User: The target is an acyltransferase from Flavobacterium: MIIKRLKRAKLIFSRHKIAWRWIFLNSIVTPMYSKHLRAFILRKMGSKIAKGVSIYRNCYIWDGSKIEIETGSTIGFKVHLDDRRGIKIGKNVTIASEVMIWTLHHDYNDIHFKAIGAPVIVEDYVWICSRAIILPGVTIGEGAVIASGSVVTKDVAAWTVVGGVPAKKISERERKQYDYTPNEYWIPFV

The starting minibinder is: SIWFAEFDSYSDEELEAFLNRAREKAREWLRRRGLDAADDDVDLGLQAIAIYASGDPEFRRLLEQP

This is the structural model for those sequences.
């Protein structure tokens, strides 16, 4: 009886801690006008944000401790980052504004609506265009291009251009020694 | 109003020093109000940043003390 009350109180306290952290992250950290401090705080929360990365303002971040981003990459304004099961982003990746990356969803055939999920991996030189949606467990191969507004439900092969709902191959990207750095022309504060 | 713009010119060492100081002063600020400081440094850091963002003049004075 007393043990059940302590377990319930512990659960409620834990949920309030999660909510508190979530509120600070998405109400103060992601909209602040210092991209340097924004990235610094994410690193303190456990994320691995390399030098030379920009995470622009007003992203929505579910956890804050399970994002890895390699050097040169940019995360556009208002990007939705569900890192609950992990997000890995390679070097020189461009994620345009309002992209959504999900790592957790539910099994609609499960009588308990079971949560299921898997990490999303975005390899080097990938370009994810505005308002694309990436579903849990997807790997986007090196140099791939995801067209605007696409819904990516399956792995994307390297150097492939995909688009649509669901996303399907549109063409191939030429395999060149690309040397661009998306973050080269970063804008301060935002 | 969440400006924080001044921190974009800080080095990593200056950000670390600010965060350490802000956590220390946040414990005192919370204690004076009978409020609980977070147990771990990450959550206490978030509390400190929230207090800083509020513009509270007492907290600003605490940050100016040695």
């Amino acid at each position: 009886m007393i043990i059940k009350r302590l377990k319930r109180a512990k659960l409620i306290f834990s949920r309030h801690k999660i909510a508190w952290r979530w509120i600070f992250l998405n109400s103060i950290v992601t909209p602040m006008y210092s991209k340097h401090l924004r990235a610094f705080i994410l690193r303190k929360m456990g994320s691995k944000i390399a030098k030379g990365v920009s995470i622009y303002r007003n992203c929505y971040i579910w956890d804050g401790s399970k994002i890895e981003i390699e050097t040169g990459s940019t995360i556009g304004f208002k990007v939705h980052l569900d890192d609950r099961r992990g997000i890995k982003i390679g070097k020189n990746v461009t994620i345009a504004s309002e992209v959504m990356i999900w790592t957790l969803h539910h099994d609609y055939n499960d009588i308990h609506f079971k949560a299921i999920g898997a990490p999303v991996i975005v390899e080097d030189y990938v370009w994810i265009c505005s308002r694309a949606i990436i579903l849990p467990g997807v790997t986007i191969g090196e140099g791939a291009v995801i067209a605007s507004g696409s819904v990516v439900t399956k792995d994307v092969a390297a150097w492939t251009v995909v688009g649509g709902v669901p996303a399907k191959k549109i063409s191939e990207r030429e395999r060149k020694q690309y040397d661009y750095t998306p973050n080269e022309y970063w804008i301060p504060f935002v | 109003s969440i400006w924080f713009a001044e921190f974009d010119s800080y080095s990593d060492e200056e950000l670390e020093a600010f965060l350490n100081r802000a956590r220390e002063k946040a414990r005192e600020w919370l204690r004076r109000r009978g409020l609980d400081a977070a147990d771990d440094d990450v959550d206490l850091g978030l509390q400190a940043i929230a207090i800083y963002a509020s513009g509270d003049p007492e907290f600003r004075r605490l940050l100016e003390q040695p």

Model: However plausible, the structures and binding effects here are all computed, not measured.

User: Does the Phe4Tyr, Val42Thr, Ile49Val variant bind more tightly than the starting design?

Model: Binder Phe4 rests against target Ile28, Met32 and Leu37, while Val42 and Ile49 meet target Met45 and Ile41. The variant is predicted to bind less tightly. It has no reliable pose, but hydroxyls may suit these greasy contacts poorly.

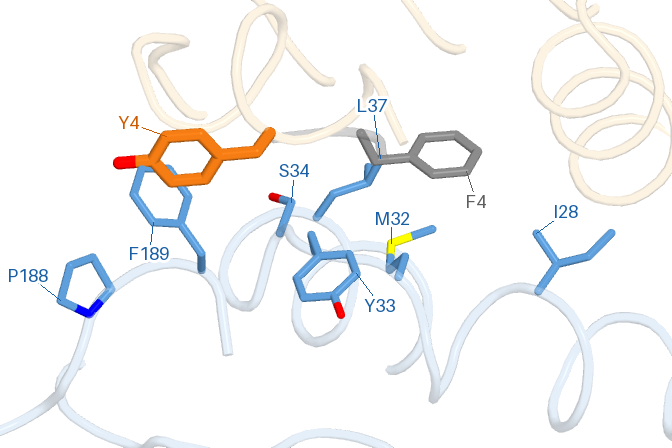
Phe4Tyr overlaid on the earlier pose, with the old side chain gray, the new one orange, and target residues including Ile28, Met32 and Leu37 blue. Throughout, dashed lines are the polar contacts of just the one model drawn; the text counts only contacts that most of the models share.

User: Does Phe4Tyr with Tyr10Met gain or lose affinity?

Model: Tyr10's backbone hydrogen-bonds to target His36. The pair loses predicted affinity. Its placement is uncertain, though methionine could make the same backbone bond, which casts suspicion on Tyr4.

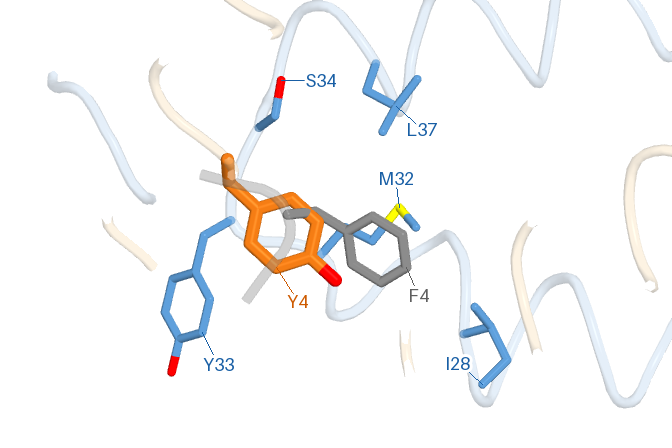
Phe4Tyr beside target Ile28, Met32 and Leu37.

User: Can I order Ile2Ser with Ala5Glu without losing binding?

Model: Ile2 grazes target Met32 and Tyr33, and Ala5 touches target Phe189. No, binding is expected to drop. The new contacts are unclear; this patch may prefer nonpolar partners.

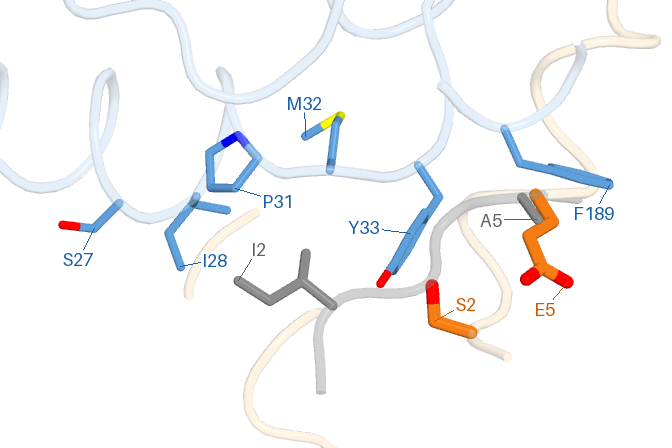
Ala5Glu and Ile2Ser near target Met32, Tyr33 and Phe189.

User: Do Phe4Trp, Leu15Gln and Glu16Asp tighten binding?

Model: Leu15 lies against target His36, Leu37 and Phe40; Glu16 touches target Phe40 and forms a salt bridge with Lys44. No, predicted binding is far weaker. No dependable pose emerges, but crowding at position 4 or polarity at 15 could contribute.

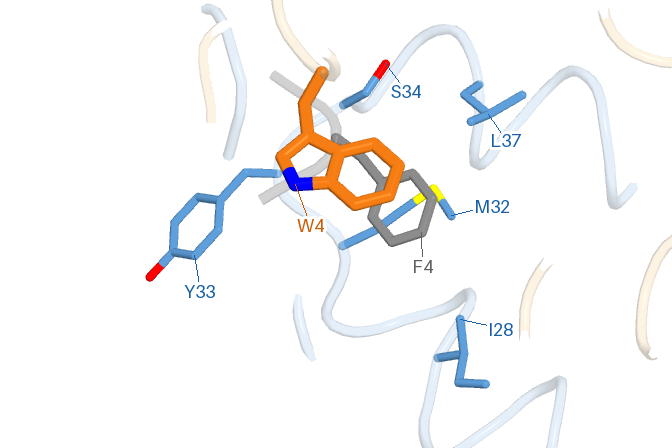
Phe4Trp overlaid on the earlier pose, near target Met32 and Leu37.

User: Tell me whether Leu19Phe, Glu28Ile and Asp43Glu gain or lose affinity.

Model: Leu19 only brushes target Phe40 and Lys44, binder Glu28 makes no lasting contact, and Asp43 pairs with target Lys17. The variant gains greatly in predicted affinity and becomes the current lead.

Phe19 now presses against target Phe40 and Lys44, Glu43 pairs with target Arg21, and binder Ile28 still lacks a steady partner. Val42 and Leu46 also reach target Lys44 and Met45. The larger ring plausibly fills a gap, though no substitution can be credited alone.

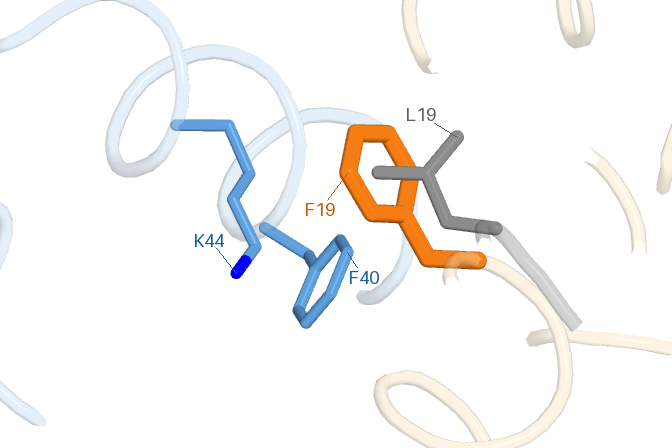
Leu19Phe beside target Phe40 and Lys44.

User: Can I add Asp12Gln and Leu15Ile without losing binding?

Model: Asp12 hydrogen-bonds to target His36 and pairs with Lys51, close to where binder Leu15 packs. No, binding is expected to drop sharply. Gln12 bonds to target Arg43 instead, Ile15 keeps leucine's partners, and Asp8 loses its bond to target His36's backbone. Disruption of this polar network probably matters.

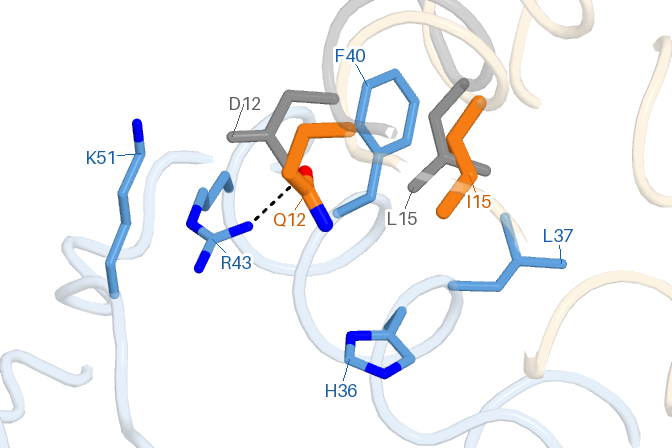
Leu15Ile and Asp12Gln near target His36, Phe40, Arg43 and Lys51.

User: Does Phe4Trp with Phe19Glu bind more tightly than the current lead?

Model: Both phenylalanines cover hydrophobic spots, around target Met32 and Phe40 respectively. No, it is predicted to bind far less tightly. Its pose is unresolved, but glutamate seems a poor replacement for a ring against target Phe40.

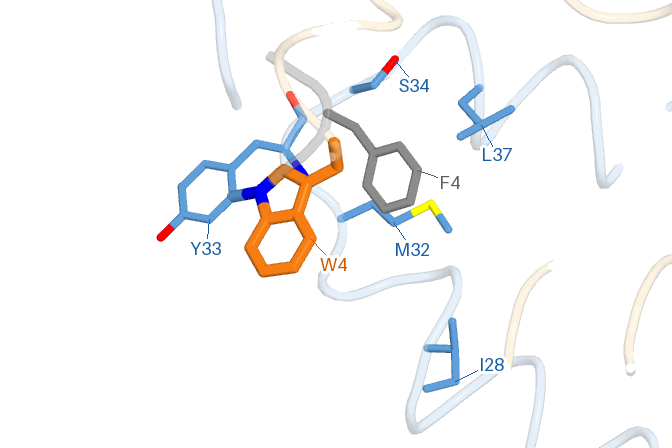
Phe4Trp beside target Ile28, Met32 and Leu37.

User: Does Phe4Tyr with Ile49Val gain or lose affinity?

Model: In the current lead, Phe4 retains its original partners and Ile49 touches target Phe24. The pair loses predicted affinity. Tyr4 gives up target Ile28, while Val49 keeps target Phe24 and adds Ile41. Binder Asp8, Leu15 and Glu16 also shed contacts, suggesting a shifted fit.

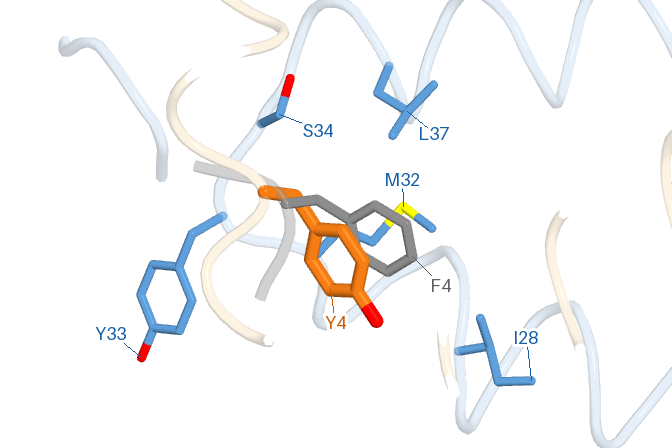
Phe4Tyr among target Ile28, Met32, Ser34 and Leu37.

User: Can I order Trp3Leu, Asp12Val and Phe19Leu without risking binding?

Model: Trp3 bonds backbone to backbone with target Tyr33, Asp12 engages target His36 and Lys51, and Phe19 covers target Phe40 and Lys44. No, a steep drop is predicted. There is no trustworthy pose, but losing both Asp12's charge and Phe19's ring could explain it.

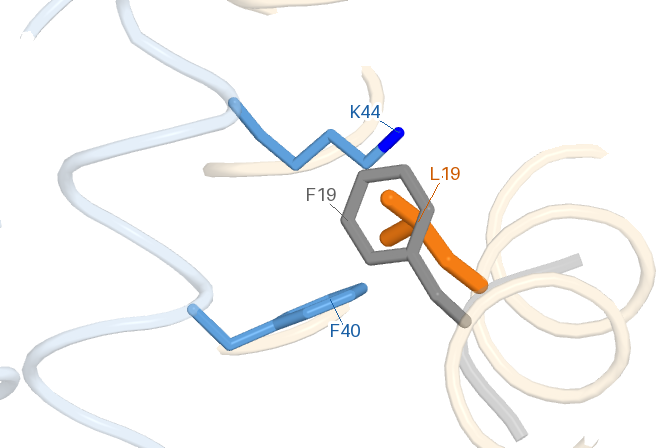
Phe19Leu beside target Phe40 and Lys44.

User: Do Ile2Phe and Phe4Met tighten binding?

Model: Ile2 skims target Tyr33, and Phe4 contacts target Ile28, Met32 and Leu37. Yes, predicted binding is tighter, and this becomes the current lead.

Phe2 settles against target Tyr33. Met4 keeps only target Met32, which binder Trp3 now also touches, while Ala53 eases away from target Ile28. Better packing by the loop's aromatic residues may outweigh the contacts surrendered.

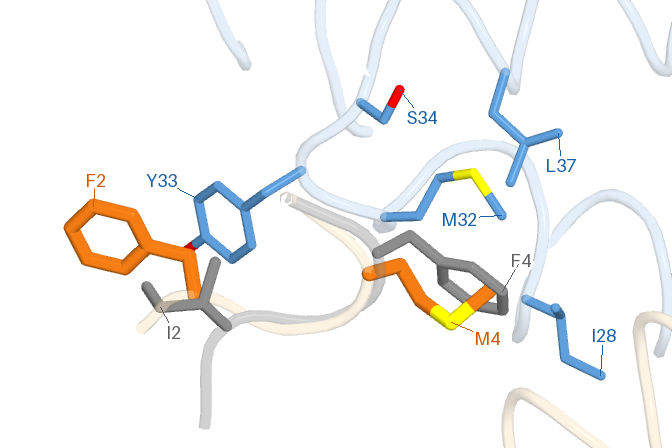
Phe4Met and Ile2Phe near target Met32 and Tyr33.

User: Tell me whether Phe2Gln with Met4Gln gains or loses affinity.

Model: Phe2 and Met4 cover target Tyr33 and Met32. Predicted affinity falls greatly. Gln4 touches both and bonds to target Tyr33's backbone, but Gln2 disengages and Trp3 loses target Ile28, Pro31 and Met32. The hydrogen bond apparently cannot repay the lost hydrophobic packing.

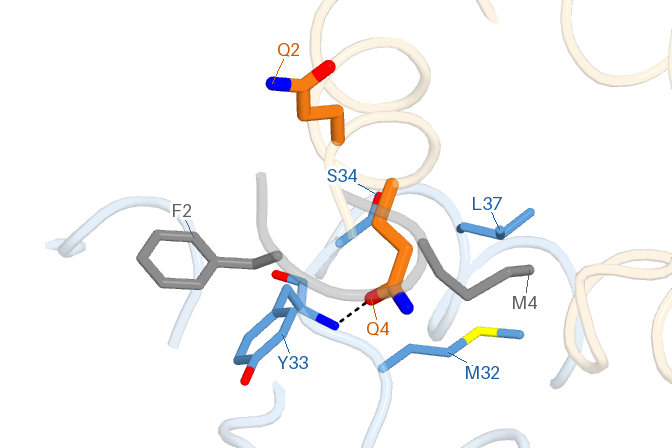
Met4Gln and Phe2Gln near target Met32 and Tyr33.

User: Can I order Asp8Leu, Leu15Met and Glu16Ala and keep binding?

Model: Asp8 hydrogen-bonds to target Ser34 and the backbones of Lys35, His36 and Phe189; Leu15 and Glu16 meet target Phe40. No, binding is expected to fall sharply. The geometry is uncertain, but leucine cannot make aspartate's side-chain bonds, nor alanine a salt bridge.

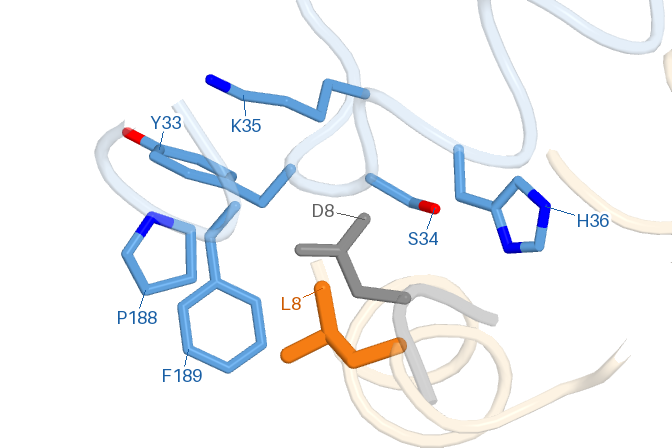
Asp8Leu overlaid on the earlier pose, near target Ser34, Lys35, His36 and Phe189.

User: Does the Phe7Tyr, Phe19Lys, Leu46Val variant bind more tightly?

Model: Phe7 touches target Leu37, Phe19 target Phe40 and Lys44, and Leu46 target Phe24 and Met45. No, modelled binding is far weaker. With no settled pose, repulsion between binder Lys19 and target Lys44 is only one possibility.

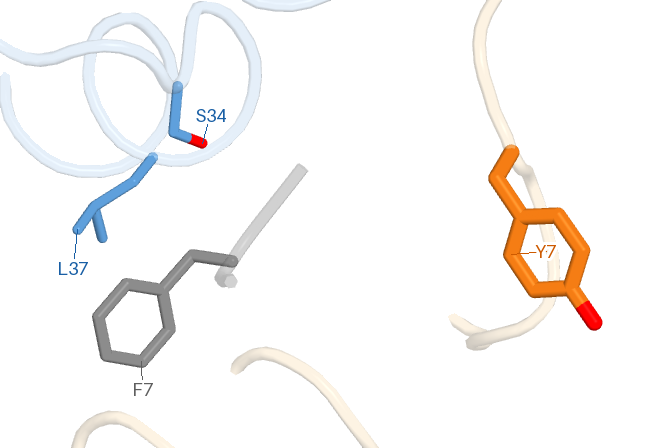
Phe7Tyr overlaid on the earlier pose, near target Ser34 and Leu37.

User: Do Asp8Glu, Tyr10Phe and Asp12Lys gain or lose affinity?

Model: The original residues all hydrogen-bond to target His36. The predicted loss is large. The new contacts cannot be assigned, but Glu8 may be too long for its site, and Lys12 may repel target Lys51.

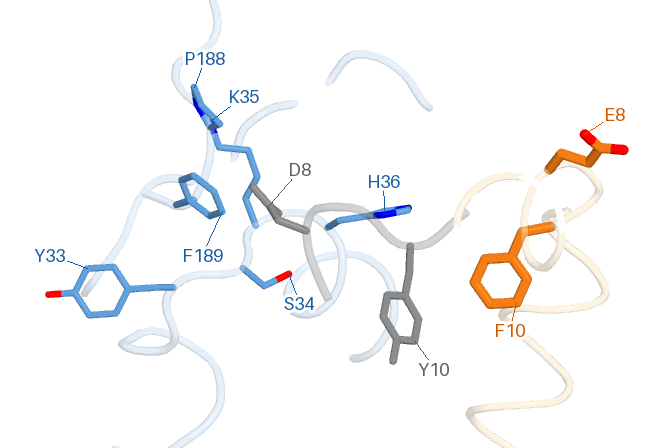
Asp8Glu and Tyr10Phe overlaid on the earlier pose, near target Ser34 and His36.

User: Can I add Met4Phe, Phe7Ile and Ala53Gly without losing binding?

Model: Met4 meets target Met32, Phe7 meets target Leu37, and Ala53 grazes target Ile28. No, a large drop is expected. Ile7 keeps its partner, but Phe4 turns to target Tyr33 and Phe189, and Gly53 has no stable contact. Trp3 loses its backbone bond and some packing, suggesting a rearranged loop.

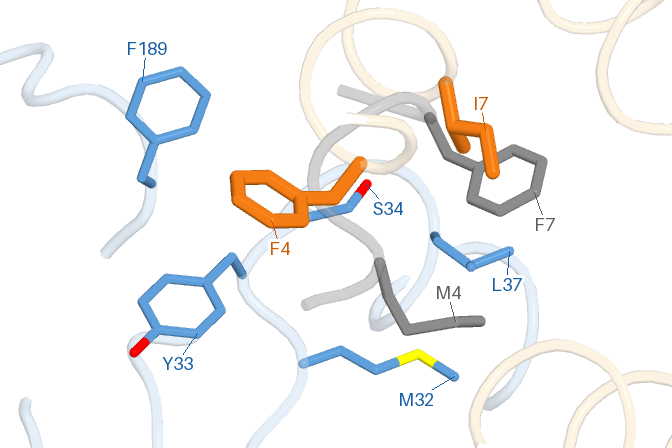
Met4Phe and Phe7Ile near target Tyr33, Leu37 and Phe189.

User: Does Asp12His with Glu16Ala bind more tightly than the current lead?

Model: These acids form salt bridges with target Lys51 and Lys44. No, it is predicted to bind far less tightly. Its placement is unreliable, but removing the charges that complement those lysines is a likely cause.

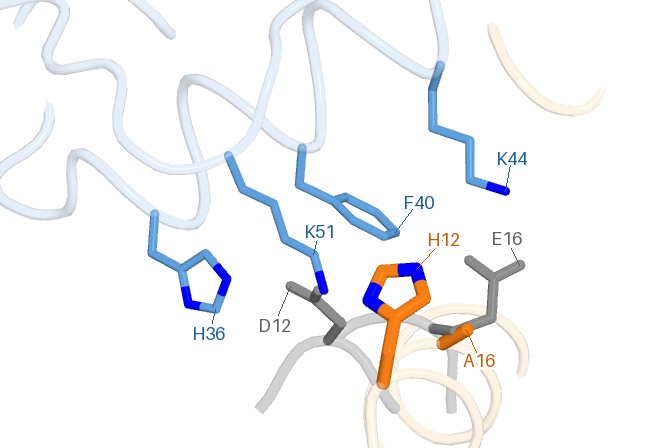
Asp12His and Glu16Ala overlaid on the earlier pose, near target Lys44 and Lys51.

User: Tell me whether Trp3Phe, Ala5Glu and Glu16Asp gain or lose affinity.

Model: Trp3 spans target Ile28, Pro31 and Met32, Ala5 meets target Tyr33 and Phe189, and Glu16 meets target Phe40 and Lys44. Computed affinity drops greatly. Asp16 preserves its contacts, but Glu5 keeps only target Phe189. Phe3 retains the backbone bond yet shifts its packing to target Tyr33, which binder Phe2 leaves. The trouble probably lies around this loop.

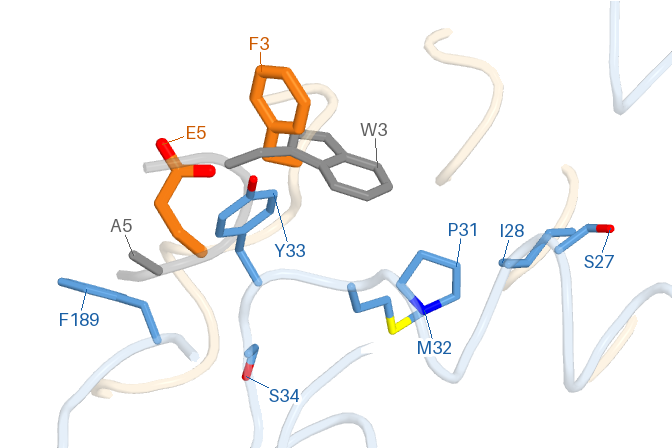
Trp3Phe and Ala5Glu near target Pro31, Tyr33 and Phe189.

User: Can I order Phe2Pro, Trp3Asn and Arg23Ala without risking binding?

Model: Phe2 and Trp3 cover target Ile28 and Pro31 through Tyr33, while binder Arg23 has no regular partner. No, binding is expected to drop. None of the new residues holds a contact, so lost aromatic packing is the likely reason. The contacts do not explain why this costs less than the previous step.

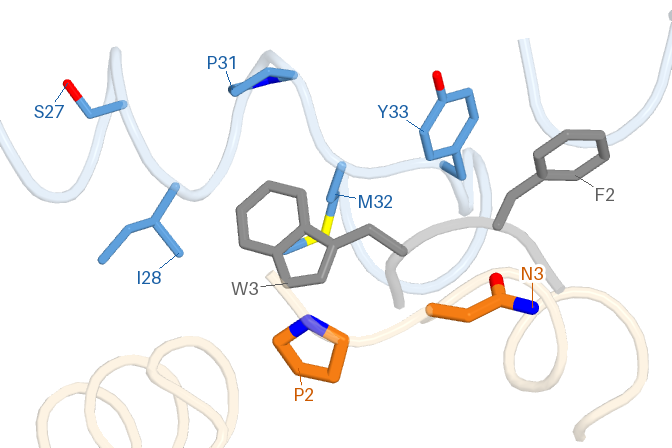
Trp3Asn and Phe2Pro near target Pro31, Met32 and Tyr33.

User: Which design is best overall?

Model: The current lead, carrying Ile2Phe, Phe4Met, Leu19Phe, Glu28Ile and Asp43Glu, has a confidently modelled interface and far better predicted binding than the start. Its sequence is: SFWMAEFDSYSDEELEAFFNRAREKARIWLRRRGLDAADDDVELGLQAIAIYASGDPEFRRLLEQP

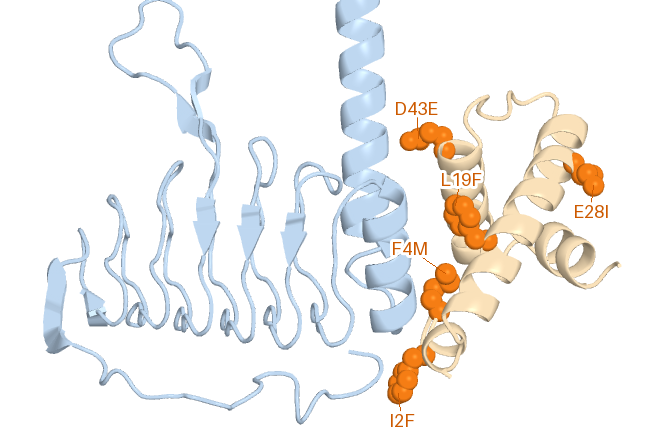
The final complex, with the target pale blue, the binder pale orange and the substituted side chains as orange spheres.

User: What does this target want from a binder?

Model: The predictions favor hydrophobic packing on either side of an acidic network, though grouped substitutions make each position's preference an inference. In the binder's opening loop, they favor aromatic Phe2 and Trp3 with flexible Met4, covering target Ile28 and Pro31 through Tyr33. Small Ala5 and aromatic Phe7 extend that cover to target Phe189 and Leu37.

Short, acidic Asp8 suits the hydrogen-bonding site around target Ser34, while Asp12 and Glu16 complement target Lys51 and Lys44. Leu15 and the large ring of Phe19 cover target Phe40, and nonpolar Leu46, Ile49 and Ala50 meet target Phe24.

The predictions argue against tyrosine or tryptophan at binder position 4, polar replacements in the opening loop, removing the acids at 8, 12 and 16, and a smaller or charged residue at 19.